# Designing a minibinder for a Pseudomonas syringae DUF3530 family protein

Target, a DUF3530 family protein from Pseudomonas syringae: MKRRRKHPRTPARQRRTRRQKPRLWRLLKQPRLQPDEEINKAQAERIFARIEAAISFAQQNKARSIVLIGHSSGAYWAARFLNERTSPVVQKLVMLAAREPLNAKPSLLDMVPQLKVKAVDLIYKNSPDEAAKARLQASKRTKGPGFTQIGLINIAGSGDTEQEQLFRRVRGWIDAKEEK

Starting binder: MPDPGRFFPLRSPADATRPDVPTDPDARETFILLLADPDAPVYARSVSDESMDDALRQAFRRLLA

Predicted structure:
Amino acid sequence: MKRRRKHPRTPARQRRTRRQKPRLWRLLKQPRLQPDEEINKAQAERIFARIEAAISFAQQNKARSIVLIGHSSGAYWAARFLNERTSPVVQKLVMLAAREPLNAKPSLLDMVPQLKVKAVDLIYKNSPDEAAKARLQASKRTKGPGFTQIGLINIAGSGDTEQEQLFRRVRGWIDAKEEK
Amino acid sequence: MPDPGRFFPLRSPADATRPDVPTDPDARETFILLLADPDAPVYARSVSDESMDDALRQAFRRLLA
Repeated sequence: MKRRRKHPRTPARQRRTRRQKPRLWRLLKQPRLQPDEEINKAQAERIFARIEAAISFAQQNKARSIVLIGHSSGAYWAARFLNERTSPVVQKLVMLAAREPLNAKPSLLDMVPQLKVKAVDLIYKNSPDEAAKARLQASKRTKGPGFTQIGLINIAGSGDTEQEQLFRRVRGWIDAKEEK
Repeated sequence: MPDPGRFFPLRSPADATRPDVPTDPDARETFILLLADPDAPVYARSVSDESMDDALRQAFRRLLA
């Protein structure tokens, strides 16, 4: 069988250069839960339990509103949590340089149109970012509570300058008036 | 001179029952939660209008460190 790959069915399989054959073979032979999927489910449950504990802690301390900020892979899990669990006290999501697991299911692209909280997607603009562009386009296909994408133009990583730019953009976004 | 509130780590549900977390005692509106690494604690801080700026600056300092 040739490496047909890319398009016909499983371009994502062809993107993996790793030795993932045993996992892929198990997915094809065992259609329900595979060992990697069971590990991923257990990981999600542990991550979600920590997020729920933090939300419960905030509510015990009289929180009426929560801003959830996720960085890199934390942004992925924060968005996934908000789609898979009900937590109306979380009113704003900040995604900073969001990064998803390889072959994530759901992907960030899948999750964005389902977000039920006001969200900002902060991206570094070193180069064209087709995934970020796709997320923005996907957000426009639904009438959600608001999805804003902000490009950080000067991303040299100069420490104080980067932190100050993030502060100003996020502070302004939090303060923005919204008729909801 | 009291320090501003700090981000408190929540590693497990047991941490959520600790009443001695340093929060603004008048805060009753907003918390900021930080999730940087799925295997790390979720960090939490109470914020008021007065402390929001400091809390956001601390958040990004922590996330980018």

Every structure and binding verdict here comes from computation rather than experiment.

## Trial 1: Arg61 to Ile

Would changing the binder's Arg61 to Ile let it outcompete the starting design, our baseline?

Prediction: Plausibly not; they look evenly matched.

Either side chain rests against target Gln163, suggesting that this helix position needs no charge. The baseline stays.

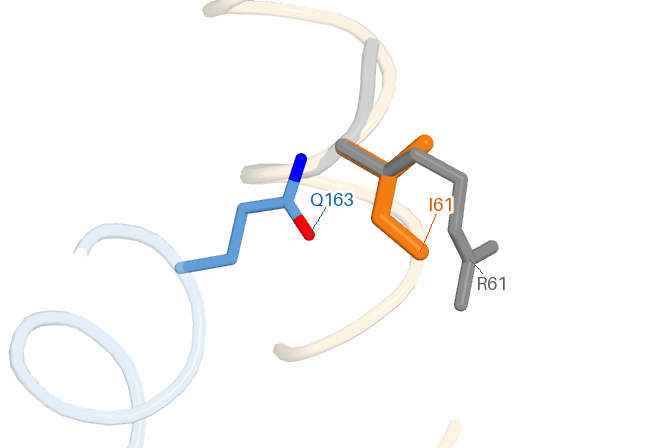
Arg61 to Ile beside Gln163, with the old side chain gray, the new one orange and target residues blue. Dashes in these pictures mark polar contacts in a single prediction; some don't hold up in repeat predictions, and the text doesn't count them.

## Trial 2: Leu34 to Trp, Met52 to Gln

Do these replacements help binding, hinder it, or neither?

Prediction: A large hindrance, so both are dropped.

On the binder's strand, Trp34 keeps leucine's contact with target Ile69 and adds His71 and Leu96. In the helix, Gln52 loses methionine's contact with target Arg171, and binder Leu56 leaves Arg171 and Ile174. The bulky ring or the polar glutamine may unsettle the helix.

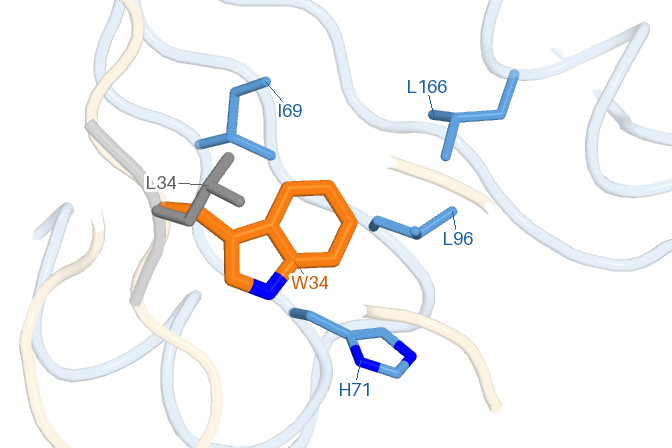
Leu34 to Trp near target Ile69, His71 and Leu96.

## Trial 3: Leu10 to Phe

What is the expected effect of Leu10 to Phe?

Prediction: Stronger binding, making this the new baseline.

Like leucine, Phe10 lies against target Ala54 and Phe57, but its broad ring may cover them better. Binder Pro13 gains target Ala49 and binder Ala16 hydrogen-bonds to target Gln60, although some other contacts disappear.

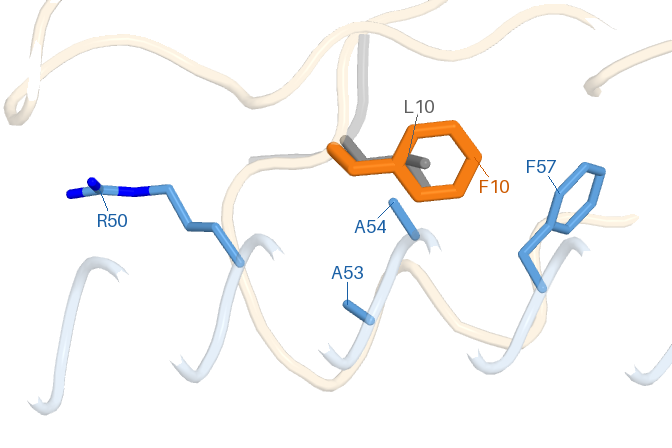
Leu10 to Phe near target Ala53, Ala54 and Phe57.

## Trial 4: Phe60 to Met, Leu63 to Met

Would this variant outcompete the baseline?

Prediction: Probably not; they look level, and the baseline stays.

Met60 keeps target Leu166 and Val170 but loses Leu96 and Phe167. Met63 adds target Ile69 and Gly70 while giving up a backbone hydrogen bond to His71. These flexible, hydrophobic side chains may simply redistribute the helix's packing.

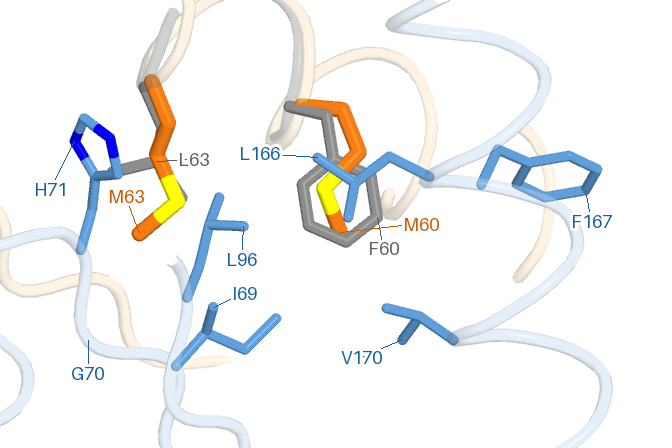
Phe60 and Leu63 to Met near target His71, Leu166 and Val170.

## Trial 5: Glu29 to Asn, Asp39 to Ser

Is removing these two negative charges a help or a hindrance?

Prediction: Neither, really, so neither is kept.

Asn29 preserves the strand's backbone hydrogen bonds with target Arg64 and Ser65, which need no particular side chain. Loop residue 39 only grazes target Arg50 either way.

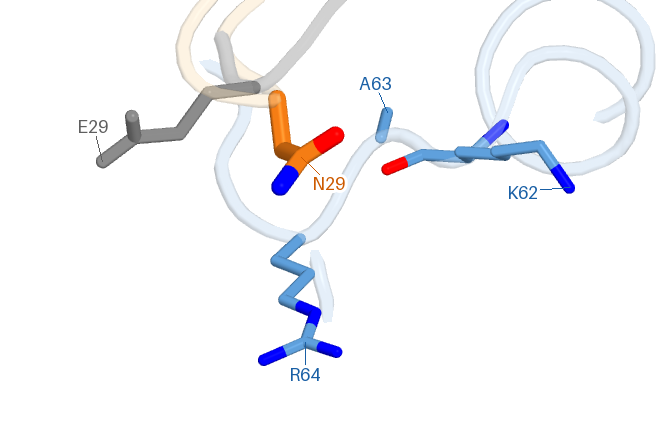
Glu29 to Asn near target Lys62, Ala63 and Arg64.

## Trial 6: Phe10 to Asp, Arg11 to Trp

What should these replacements do to binding?

Prediction: They are expected to diminish it and are discarded.

Asp10 loses target Ala54 and Phe57, and Trp11 loses the loop's backbone hydrogen bond to target Arg50. A carboxylate probably suits that nonpolar patch poorly, though tryptophan may share the blame.

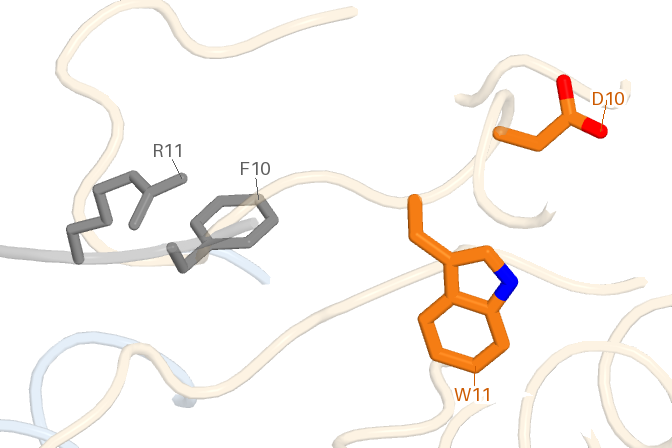
Phe10 to Asp and Arg11 to Trp, with the old binder overlaid on the new pose and no target residue close enough to draw.

## Trial 7: Thr17 to Asp, Leu33 to Val

Would this pair beat the baseline?

Prediction: Plausibly not; it ties, and the baseline stands.

The shorter Val33 loses target Ala54 but retains Ile66, Leu68 and the backbone pairing, which apparently suffices. Thr17 only brushes target Gln60, so little is lost when Asp17 makes no lasting contact.

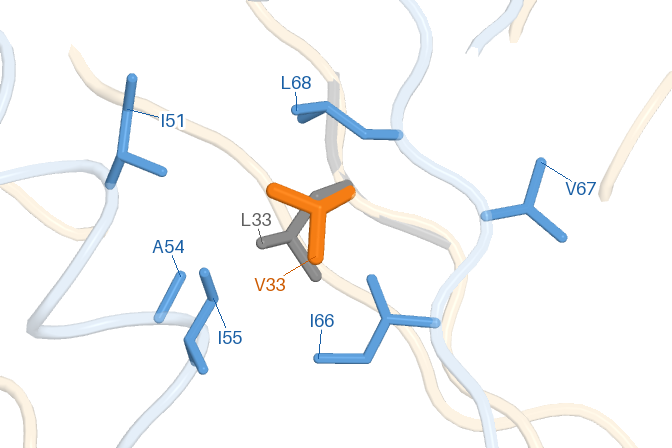
Leu33 to Val near target Ala54, Ile66 and Leu68.

## Trial 8: Arg18 to Lys, Leu35 to Ala

What is your verdict on these two: help, hindrance or neither?

Prediction: Neither, and the baseline is unchanged.

Lys18 loses target Phe57. Ala35 gives up leucine's pocket of target Ile51, Gly74, Trp77 and Ala78. Binder Arg28 takes over pairing with target Arg64 from Glu29, hinting that the strand slides to compensate.

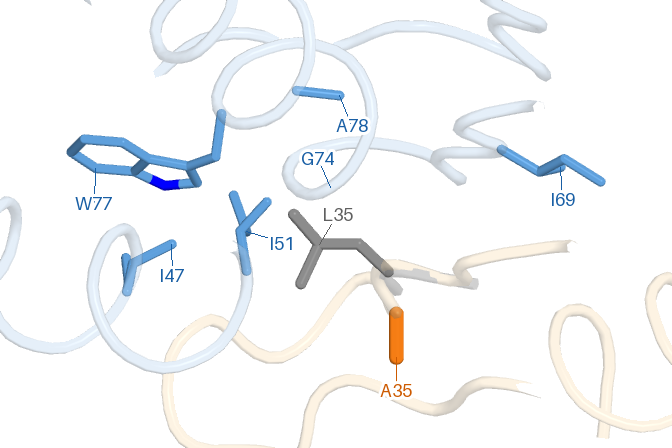
Leu35 to Ala near target Ile51, Gly74, Trp77 and Ala78.

## Trial 9: Thr30 to Val

How is Thr30 to Val expected to affect binding?

Prediction: No appreciable effect, so threonine stays.

Both residues barely reach target Ser65, so exchanging a hydroxyl for a methyl group probably matters little at this strand position.

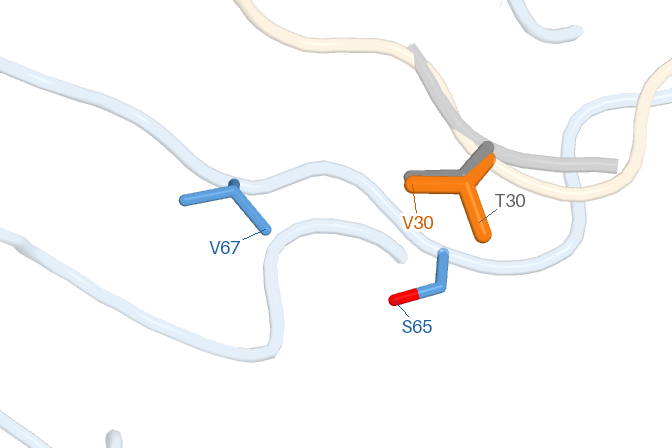
Thr30 to Val near target Ser65 and Val67.

## Trial 10: Leu35 to Ile, Leu64 to Lys

Would this variant have the edge over the baseline?

Prediction: Plausibly not; they look alike, and the baseline remains.

Ile35 still fills the pocket, trading target Trp77 for Ile47 and Leu68. At the helix end, Lys64 exchanges packing against target Glu162 and Leu166 for a salt bridge to Glu162 and a hydrogen bond to Tyr124, perhaps an even trade.

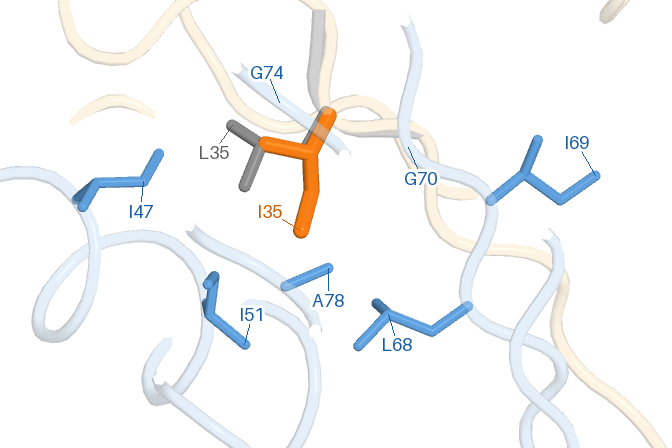
Leu35 to Ile near target Ile47, Ile51 and Leu68.

## Trial 11: Phe10 to Ile, Leu35 to Pro

Do these replacements help or hinder?

Prediction: Neither, really; they are not carried forward.

Ile10 covers target Ala53, Ala54 and Phe57, so a ring may not be essential. Pro35, lacking a backbone NH, loses pairing with target Ile69 and His71 and vacates the pocket. Binder Arg28 again pairs with target Arg64, so sliding may cushion the loss.

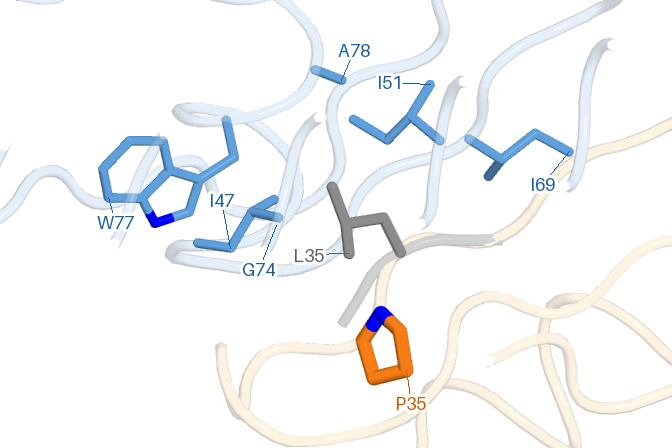
Leu35 to Pro near target Ile51, Ile69 and Gly74.

## Trial 12: Phe10 to Asp, Pro13 to Tyr

What effect on binding is expected from this pair?

Prediction: Greatly diminished binding, so both are discarded.

Asp10 again abandons target Ala54 and Phe57, while Tyr13, in the binder's first helix, loses proline's contact with target Ala49. Two setbacks implicate aspartate, although neither tests it alone.

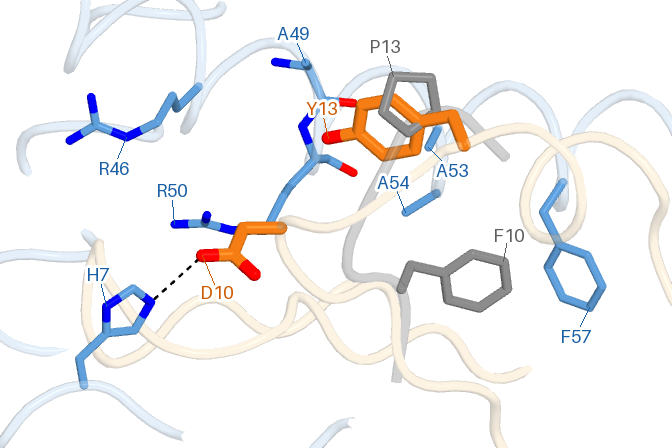
Pro13 to Tyr and Phe10 to Asp near target Ala49, Ala54 and Phe57.

## Trial 13: Arg11 to Asp

Would the Arg11 to Asp variant outcompete the baseline?

Prediction: Plausibly not; they look evenly matched, so arginine stays.

Asp11 keeps the backbone hydrogen bond to target Arg50 and adds a salt bridge. If exposed to water, that charge pair may bring little net benefit.

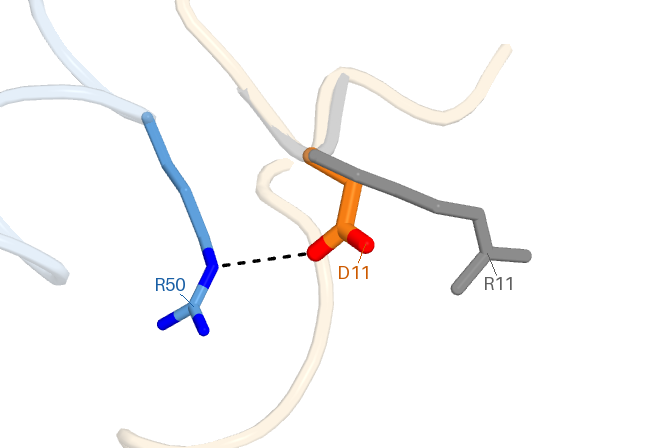
Arg11 to Asp beside target Arg50.

## Trial 14: Pro19 to Asp, Phe31 to Leu

Are these replacements a help, a hindrance, or neither?

Prediction: A help, and both enter the baseline.

Loop residue 19 has no lasting target contact before or after. Phe31 lies against target Phe57, Ala58, Asn61 and Ala63, whereas Leu31 touches only Val67.

The strand shifts by one residue: binder Arg28, Thr30, Ile32 and Leu34 inherit the backbone pairing of positions 29, 31, 33 and 35. This register may fit better, but neither replacement can be credited alone.

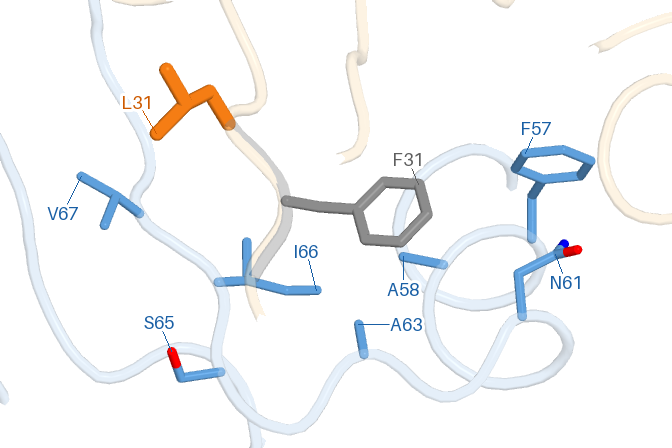
Phe31 to Leu near target Phe57, Ala58, Asn61 and Val67.

## Trial 15: Glu29 to Lys, Ile32 to Val

How should these two affect binding?

Prediction: No real effect is expected, and the baseline holds.

Glu29 now only skims target Ser65, while Lys29 forms a salt bridge with Glu178. Val32 loses target Ile55 but keeps Ala54, Ile66, Leu68 and the backbone pairing, apparently enough to seat the strand.

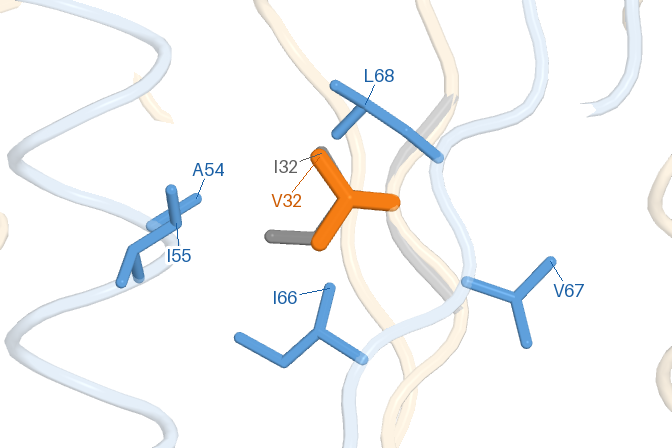
Ile32 to Val near target Ala54, Ile55, Ile66 and Leu68.

## Trial 16: Ile32 to Val, Leu34 to Ile

Would this variant outdo the baseline?

Prediction: Plausibly not; it draws level and is not kept.

Val32 again loses target Ile55. Position 34 now occupies the pocket, where isoleucine keeps target Ile51 and Gly74 and trades Trp77 and Ala78 for Leu68. Both stay hydrophobic and paired, which may explain the tie.

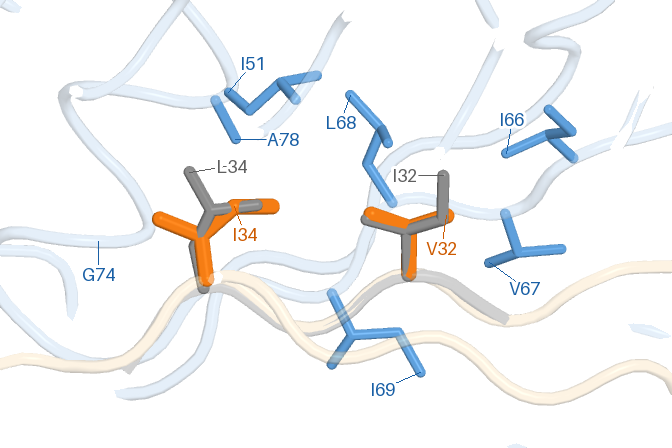
Leu34 to Ile and Ile32 to Val near target Ile51, Ile66 and Leu68.

## What this target wants

The best design carries Leu10 to Phe, Pro19 to Asp and Phe31 to Leu, and is predicted to bind better than the start.

Final binder: MPDPGRFFPFRSPADATRDDVPTDPDARETLILLLADPDAPVYARSVSDESMDDALRQAFRRLLA

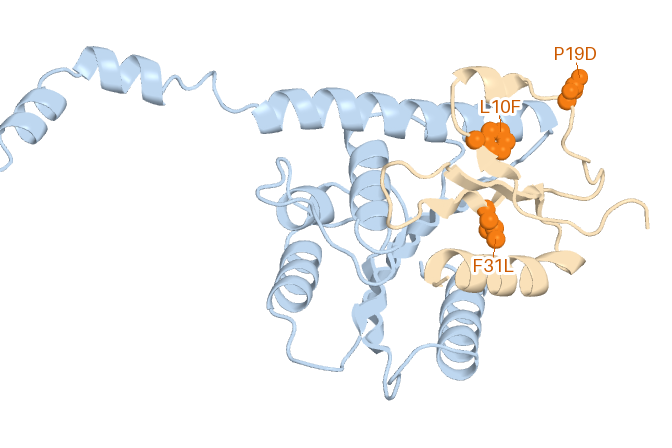
The final complex, with the target pale blue, the binder pale orange and the changed side chains as orange spheres.

The predictions favor a binder strand that pairs with the target backbone from Arg64 to His71. In the final register, binder positions 32 and 34 suit medium aliphatic side chains, facing target Ile66 and Leu68 and the Ile51 pocket respectively. Position 10 favors a hydrophobic residue over target Ala54 and Phe57, with phenylalanine ahead of leucine.

The binder's long helix lays hydrophobic Met52, Leu56, Phe60 and Leu64 along the target surface from Glu162 to Ile174. Binder Asp53 and Arg57 form salt bridges with target Arg171 and Glu164, though neither is tested by replacement.

The predictions argue against aspartate at position 10, and against combining Trp34 with Gln52 in the original register. Extra peripheral salt bridges bring no evident predicted gain. Check the whole strand after any replacement, since a slip of one residue changes which side chains face the target.